The starting design is a 73-residue minibinder that rests two helices and their connecting loop against a mostly helical site on a DUF4760 domain-containing protein.

Target sequence: MGWKTSASLDYTVKITLSILAFLTLIYHMHNLENQIKTQENSNKQNLAKYTYDICADFRKPGMMEINEDIRCLIISQSDNLKSQNIHKFLAHIDDPANRKDRQAVIITLNYFESISAMALAGDLDLNIVKRLFGKLFGRYYLKFAPFILSIQQESAKSWCNFEKLALKWINEEKM

Starting binder: MKKLSDEEQEEVLRAFLKAGYYAGLASEDMYEAFLKLDDDDEKMQKLYEIAKKVYEGNPEAAEEFDKLVEELL

Predicted structure:
Amino acid sequence: MGWKTSASLDYTVKITLSILAFLTLIYHMHNLENQIKTQENSNKQNLAKYTYDICADFRKPGMMEINEDIRCLIISQSDNLKSQNIHKFLAHIDDPANRKDRQAVIITLNYFESISAMALAGDLDLNIVKRLFGKLFGRYYLKFAPFILSIQQESAKSWCNFEKLALKWINEEKM
Amino acid sequence: MKKLSDEEQEEVLRAFLKAGYYAGLASEDMYEAFLKLDDDDEKMQKLYEIAKKVYEGNPEAAEEFDKLVEELL
Repeated sequence: MGWKTSASLDYTVKITLSILAFLTLIYHMHNLENQIKTQENSNKQNLAKYTYDICADFRKPGMMEINEDIRCLIISQSDNLKSQNIHKFLAHIDDPANRKDRQAVIITLNYFESISAMALAGDLDLNIVKRLFGKLFGRYYLKFAPFILSIQQESAKSWCNFEKLALKWINEEKM
Repeated sequence: MKKLSDEEQEEVLRAFLKAGYYAGLASEDMYEAFLKLDDDDEKMQKLYEIAKKVYEGNPEAAEEFDKLVEELL
């Protein structure tokens, strides 16, 4: 008598608790899903902010002075950057008297290499980097390709990430 | 039918710039030559295959590449 009544009540309690546990699990899974979406949006915004902050270093006075030196170098070497004169440009850059020019090129290429390596690794937003530097990467790569290629004869991976993005964006911008 | 991927076209462009470097030619001139290839998929494919051999150190391929580049200039 009491066994059958007790067993029926026991099954009812177990079923009710199982339903409540299942509903509680679904509720917590839904809350976790919302927390993940919120964290993903925050991470995306943080990545964009970090990308802009890092790229803003290029506009600081130190880098602006270096880029003025590069602009002056391109102007002063305009005849040597023409076909059949490239060896004169390379000789200028290799001359210890022109260390300031060589340093300006190397500092800029190292900065672009760091940005490119980070962007390719997913540590920067590649689309933001392209928007800020896409045309500049192409122009600097084409101007300094002889220097880059000369260094790569002894150090094949020198500036390889910058080169990869520059070539990619030059190819995307043709026409 | 076998158009080069964007990455393969980037390799041809790099090979053009490298060939120009060895020949003493400005990178902008080599880029202009590369642009003339854009509408010629067959020549681009041929130069891509030659460029791969140049990267592997094949001197006959390097000579053939230089001749084809001269024809574009």

The binder's first helix lays L13, L17 and Y21 along a largely nonpolar stretch of the target that includes L167, I170, L142, P146 and L149. Its loop meets target residues K82 to Q84, and its second helix forms salt bridges with target K143 and K174. All structures here are computer models, and every effect on binding is predicted from them, not measured.

The first trial is K18V: predicted binding goes up sharply. On the first helix, lysine and valine both lie against target L149. A compact, nonpolar side chain plausibly suits that leucine better than a long, charged one. Elsewhere, binder E28 gains contact with target L142, while binder A26 and D38 lose some packing. The K18V design becomes the current lead.

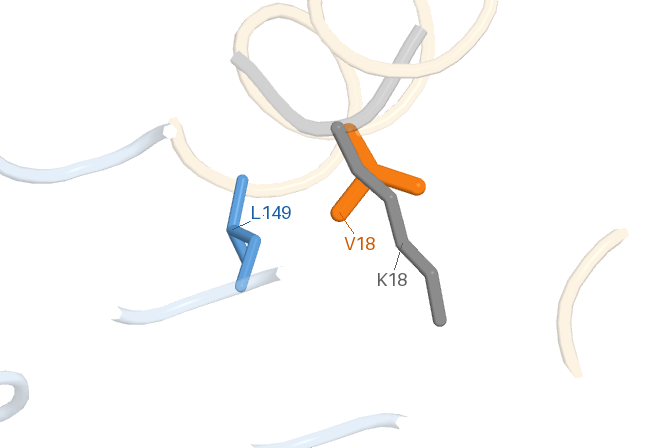
K18V beside target L149, with the old side chain in gray, the new one in orange and target residues in blue. Here and below, any dashes link polar atoms that lie close in one sampled model; the description keeps to bonds found in a majority of the models.

For binding to the target, E10D is predicted to be very harmful. Glutamate on the first helix lies across target L167, K168 and N171. Aspartate keeps L167 and hydrogen-bonds to N171 but loses K168, and binder A26 and Y31 each lose a hydrogen bond. With the charge unchanged, shorter reach is a likely cause.

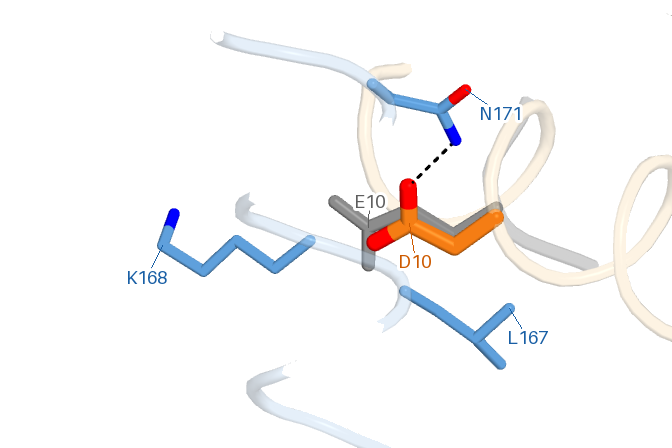
E10D with target L167, K168 and N171.

The L13Y variant is expected to bind far more weakly than the current lead. Leucine sits against target L167 and I170, whereas the tyrosine design cannot be placed reliably on the target. The ring may be too large for this spot, though there are no dependable new contacts to confirm it.

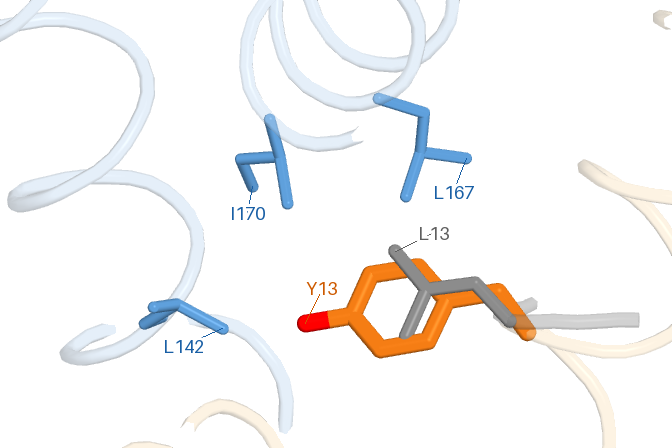
L13Y with target L142, L167 and I170.

Following S27F, computed affinity falls well below that of the current lead. Serine, at the start of the second helix, touches target L142, while phenylalanine reaches A145, P146 and L149 instead. The binder loop loses its backbone hydrogen bonds to target S83 and Q84, suggesting that the ring fits only by unseating the loop.

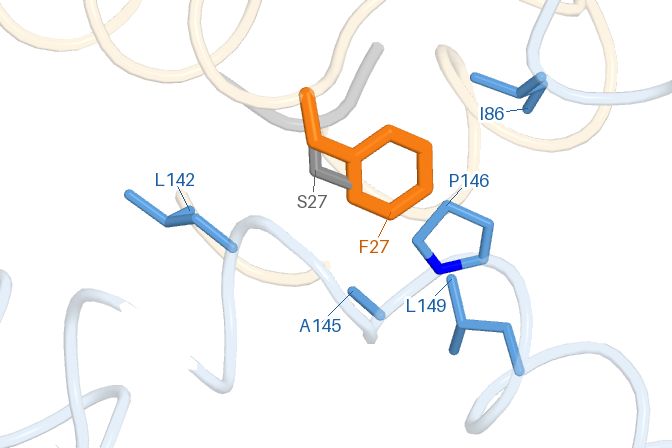
S27F among target I86, L142, A145, P146 and L149.

Note on R14H: modelled binding stays about the same. Arginine on the first helix forms a salt bridge with target E163 and a hydrogen bond to Q152. Histidine gives up both, and binder V18 slips off target L149. However, histidine hydrogen-bonds to target E163 and still touches L167, which may compensate. The current lead keeps arginine.

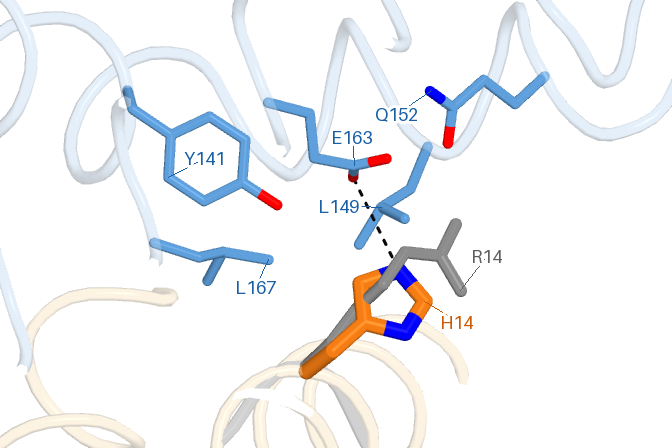
R14H near target Q152, E163 and L167.

For predicted binding, Y31R is a large setback. Tyrosine on the second helix covers target L142 and I170 and hydrogen-bonds to the I170 backbone. Arginine touches both residues but trades that bond for a salt bridge with target E173, while binder D38 loses its bridge to target K174. The new charge pair apparently cannot make up for the ring and the lost bonds.

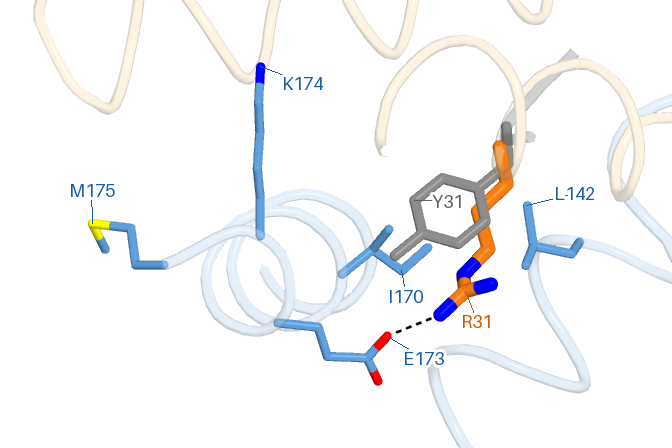
Y31R with target L142, I170, E173 and K174.

The D6N variant is expected to bind on par with the current lead. Early in the first helix, either side chain only grazes target N171, so the charge here probably matters little. The change is not carried forward.

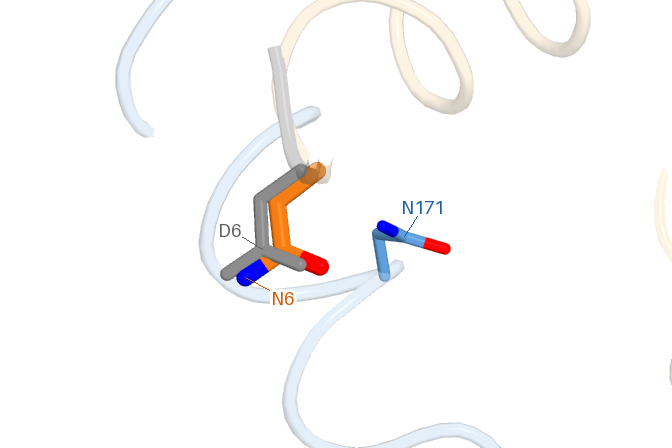
D6N beside target N171.

Modelled affinity after E10Y decreases steeply. Tyrosine stays against target L167 and K168 but exchanges N171 for K164, and binder D6 comes close to the similarly charged target E172. That repulsion may contribute, along with the removal of a negative charge beside target K168.

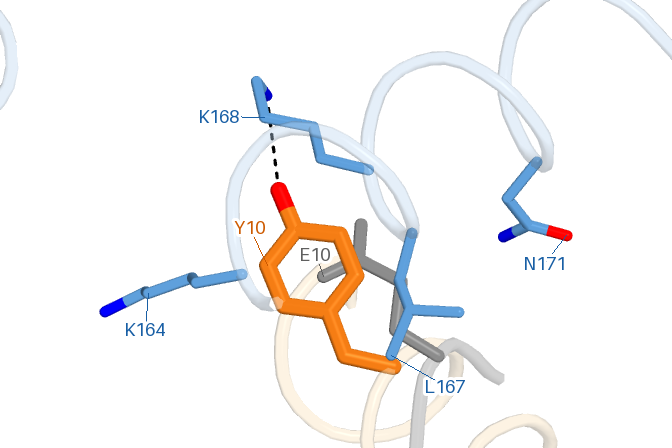
E10Y with target K164, L167, K168 and N171.

Note on E28F: predicted binding goes down a long way. On the second helix, phenylalanine touches target L142 and K143 just as glutamate does, but it cannot form the salt bridge with K143. The charge pair seems to be what makes this position useful.

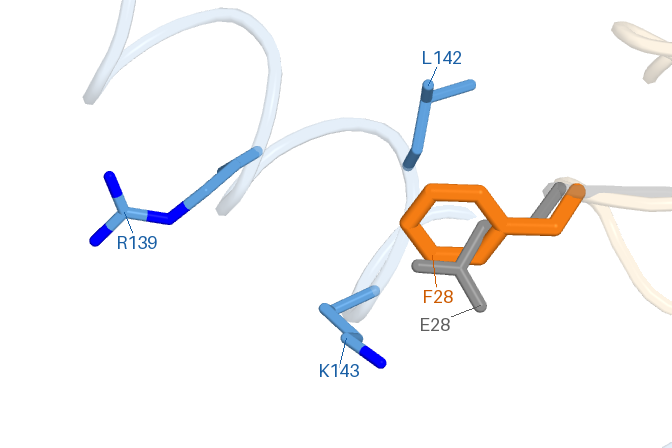
E28F near target R139, L142 and K143.

For binding to the target, L35Y is computed to be strongly detrimental. Leucine on the second helix leans on target K174. Tyrosine keeps that contact and adds a hydrogen bond to the K174 backbone, while binder E10 loses touch with target L167. These contacts do not readily explain so large a drop.

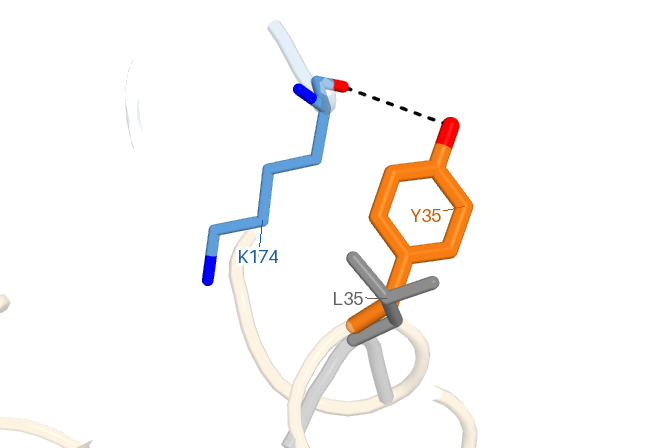
L35Y beside target K174.

The Y21I variant is predicted to bind much more weakly than the current lead. Late in the first helix, tyrosine spans target P146, L149, S150 and Q153. Isoleucine reaches only P146 and L149, so being nonpolar is apparently not enough without the breadth of the ring.

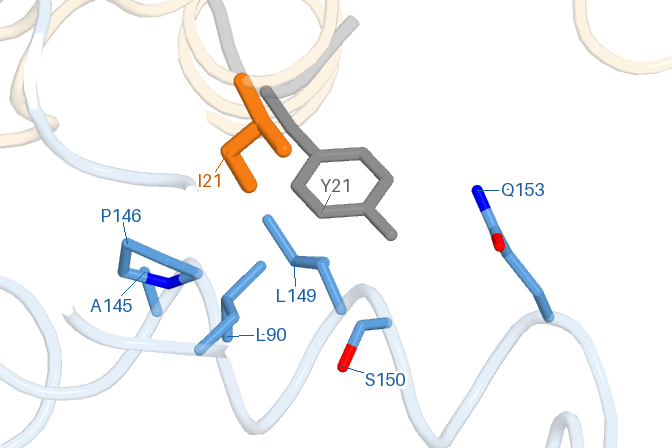
Y21I with target P146, L149, S150 and Q153.

With the current lead as reference, computed affinity following E10L decreases greatly. Leucine meets the same target residues as glutamate: L167, K168 and N171. Taken with the aspartate and tyrosine trials, this suggests that the position needs both glutamate's length and its negative charge, although no salt bridge is modelled there.

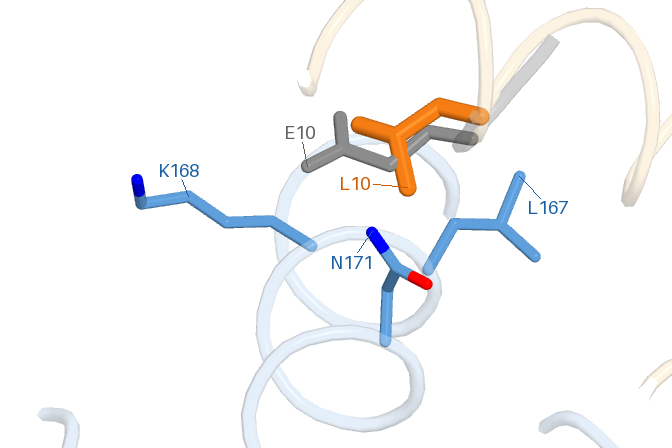
E10L against target L167, K168 and N171.

Note on Y21N: modelled binding drops sharply. Like isoleucine, asparagine holds target P146 and L149 but loses S150 and Q153. Neighbouring binder Y22 also loses its hydrogen bond to target Q153. A small polar group appears to be no substitute for the ring either.

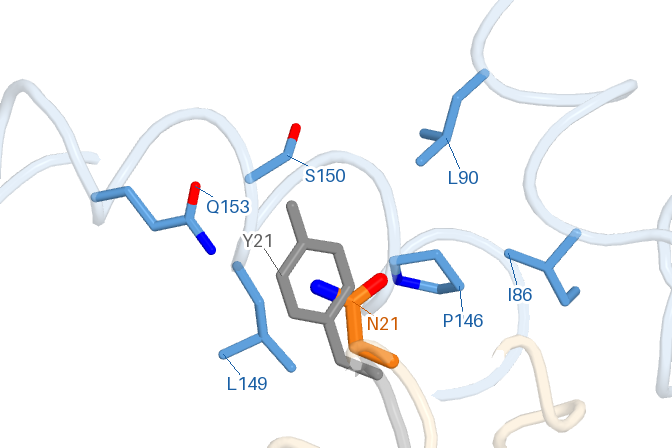
Y21N near target P146, L149, S150 and Q153.

For predicted binding, Y21A is very damaging. Of the tyrosine's target partners, alanine retains only P146, and binder A26 loses its backbone hydrogen bond to target S83. All three smaller replacements cover less of this target helix, which probably accounts for their shared result.

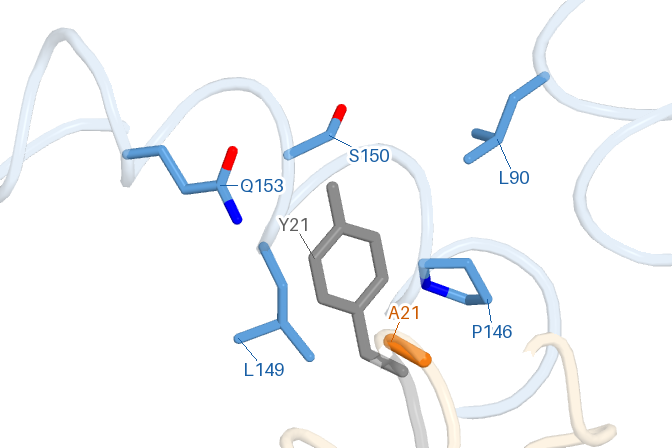
Y21A with target L90, P146, L149, S150 and Q153.

The F34Y variant is expected to bind about as well as the current lead. Phenylalanine on the second helix only brushes target N171, whereas tyrosine settles against it and forms a hydrogen bond. Meanwhile, binder E10 loses target N171 and binder Y31 loses its bond to the target I170 backbone, so gains and losses may cancel. Phenylalanine stays.

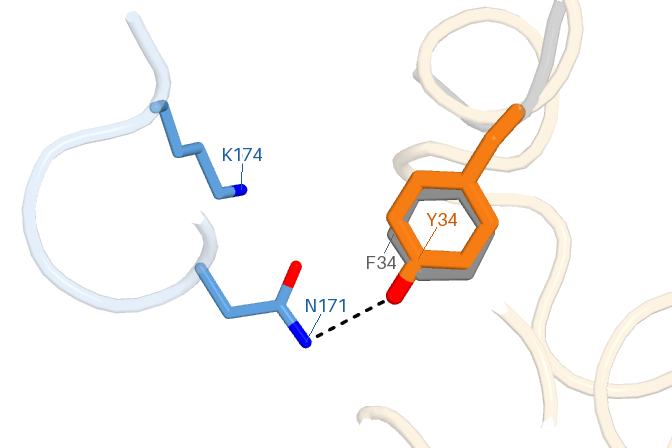
F34Y near target N171 and K174.

Predicted affinity following D6Y falls far below that of the current lead. Aspartate hardly reaches target N171, while the tyrosine variant makes a backbone hydrogen bond to it. The contacts do not account for the loss. Since asparagine is tolerated here, bulk is a likelier cause than the missing charge.

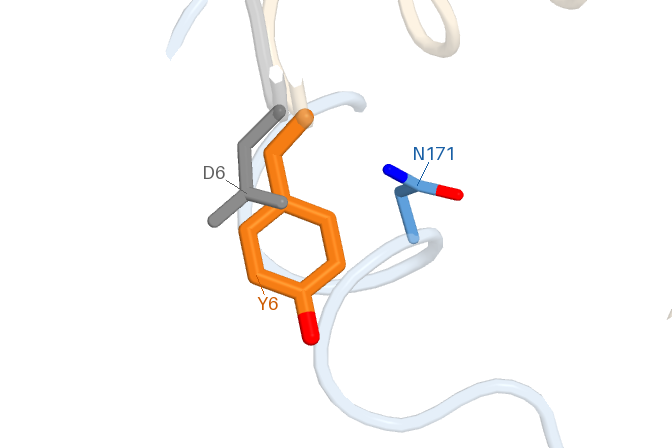
D6Y beside target N171.

Note on V18Y: computed binding goes down steeply. Tyrosine rests on target L149, as valine does, and picks up no further partner. Both lysine and tyrosine fare much worse than valine, which points to a preference for a compact nonpolar side chain.

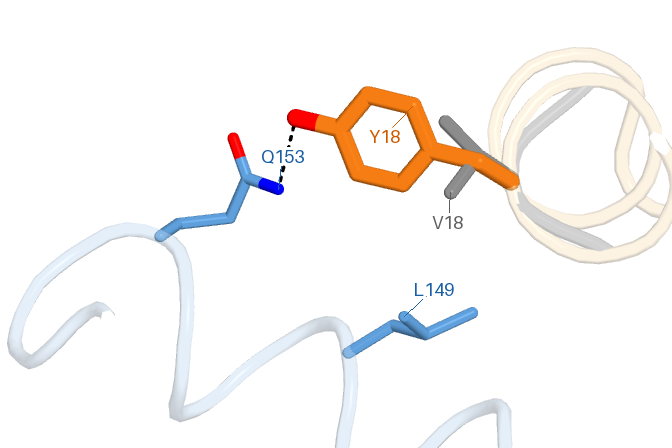
V18Y with target L149 and Q153.

For binding to the target, Y55N is predicted to be beneficial. The position lies on the third helix, where neither residue makes lasting contact with the target. Binder F34 and D38 gain packing against target K174, while binder E10 loses target L167 and binder Y31 loses its hydrogen bond to target I170. The effect is presumably indirect, and these shifts do not clearly explain it. Y55N joins K18V in the current lead.

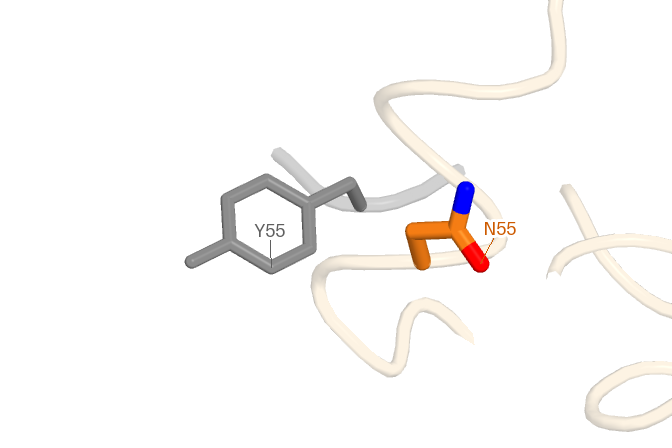
Y55N, with the old binder laid onto the new pose and no target residue close enough to draw.

The best design overall carries K18V and Y55N. It is predicted to bind far better than the starting design, and its interface is modelled with confidence.

Final binder: MKKLSDEEQEEVLRAFLVAGYYAGLASEDMYEAFLKLDDDDEKMQKLYEIAKKVNEGNPEAAEEFDKLVEELL

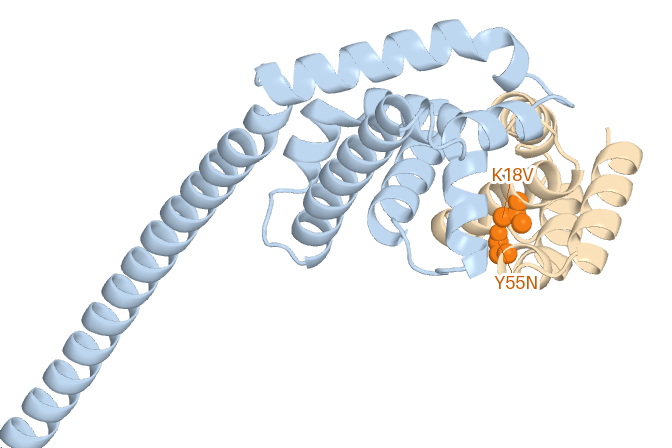
The whole final complex, with the target in pale blue, the binder in pale orange and the side chains changed by K18V and Y55N as orange spheres.

Against this target, the predictions favor a closely fitted, mostly nonpolar face on the binder's first helix: leucine at 13 against target L167 and I170, compact valine at 18 against target L149, and a broad tyrosine at 21 reaching from target P146 to Q153. On the second helix, they favor tyrosine at 31 over target L142 and I170, and leucine at 35 beside target K174. Around this face, glutamate is preferred at binder positions 10 and 28, next to target K168 and K143 respectively. A small serine at 27 appears to let the loop keep its hydrogen bonds.

There is some latitude for asparagine at binder position 6, histidine at 14 and tyrosine at 34, and asparagine is preferred to tyrosine at 55, away from the interface. The predictions argue against shrinking position 21, shortening or neutralizing the glutamate at 10, removing the charge at 28, or placing arginine at 31. They also disfavor large aromatic rings at 6, 13, 18, 27 and 35, even where the change brings a new contact.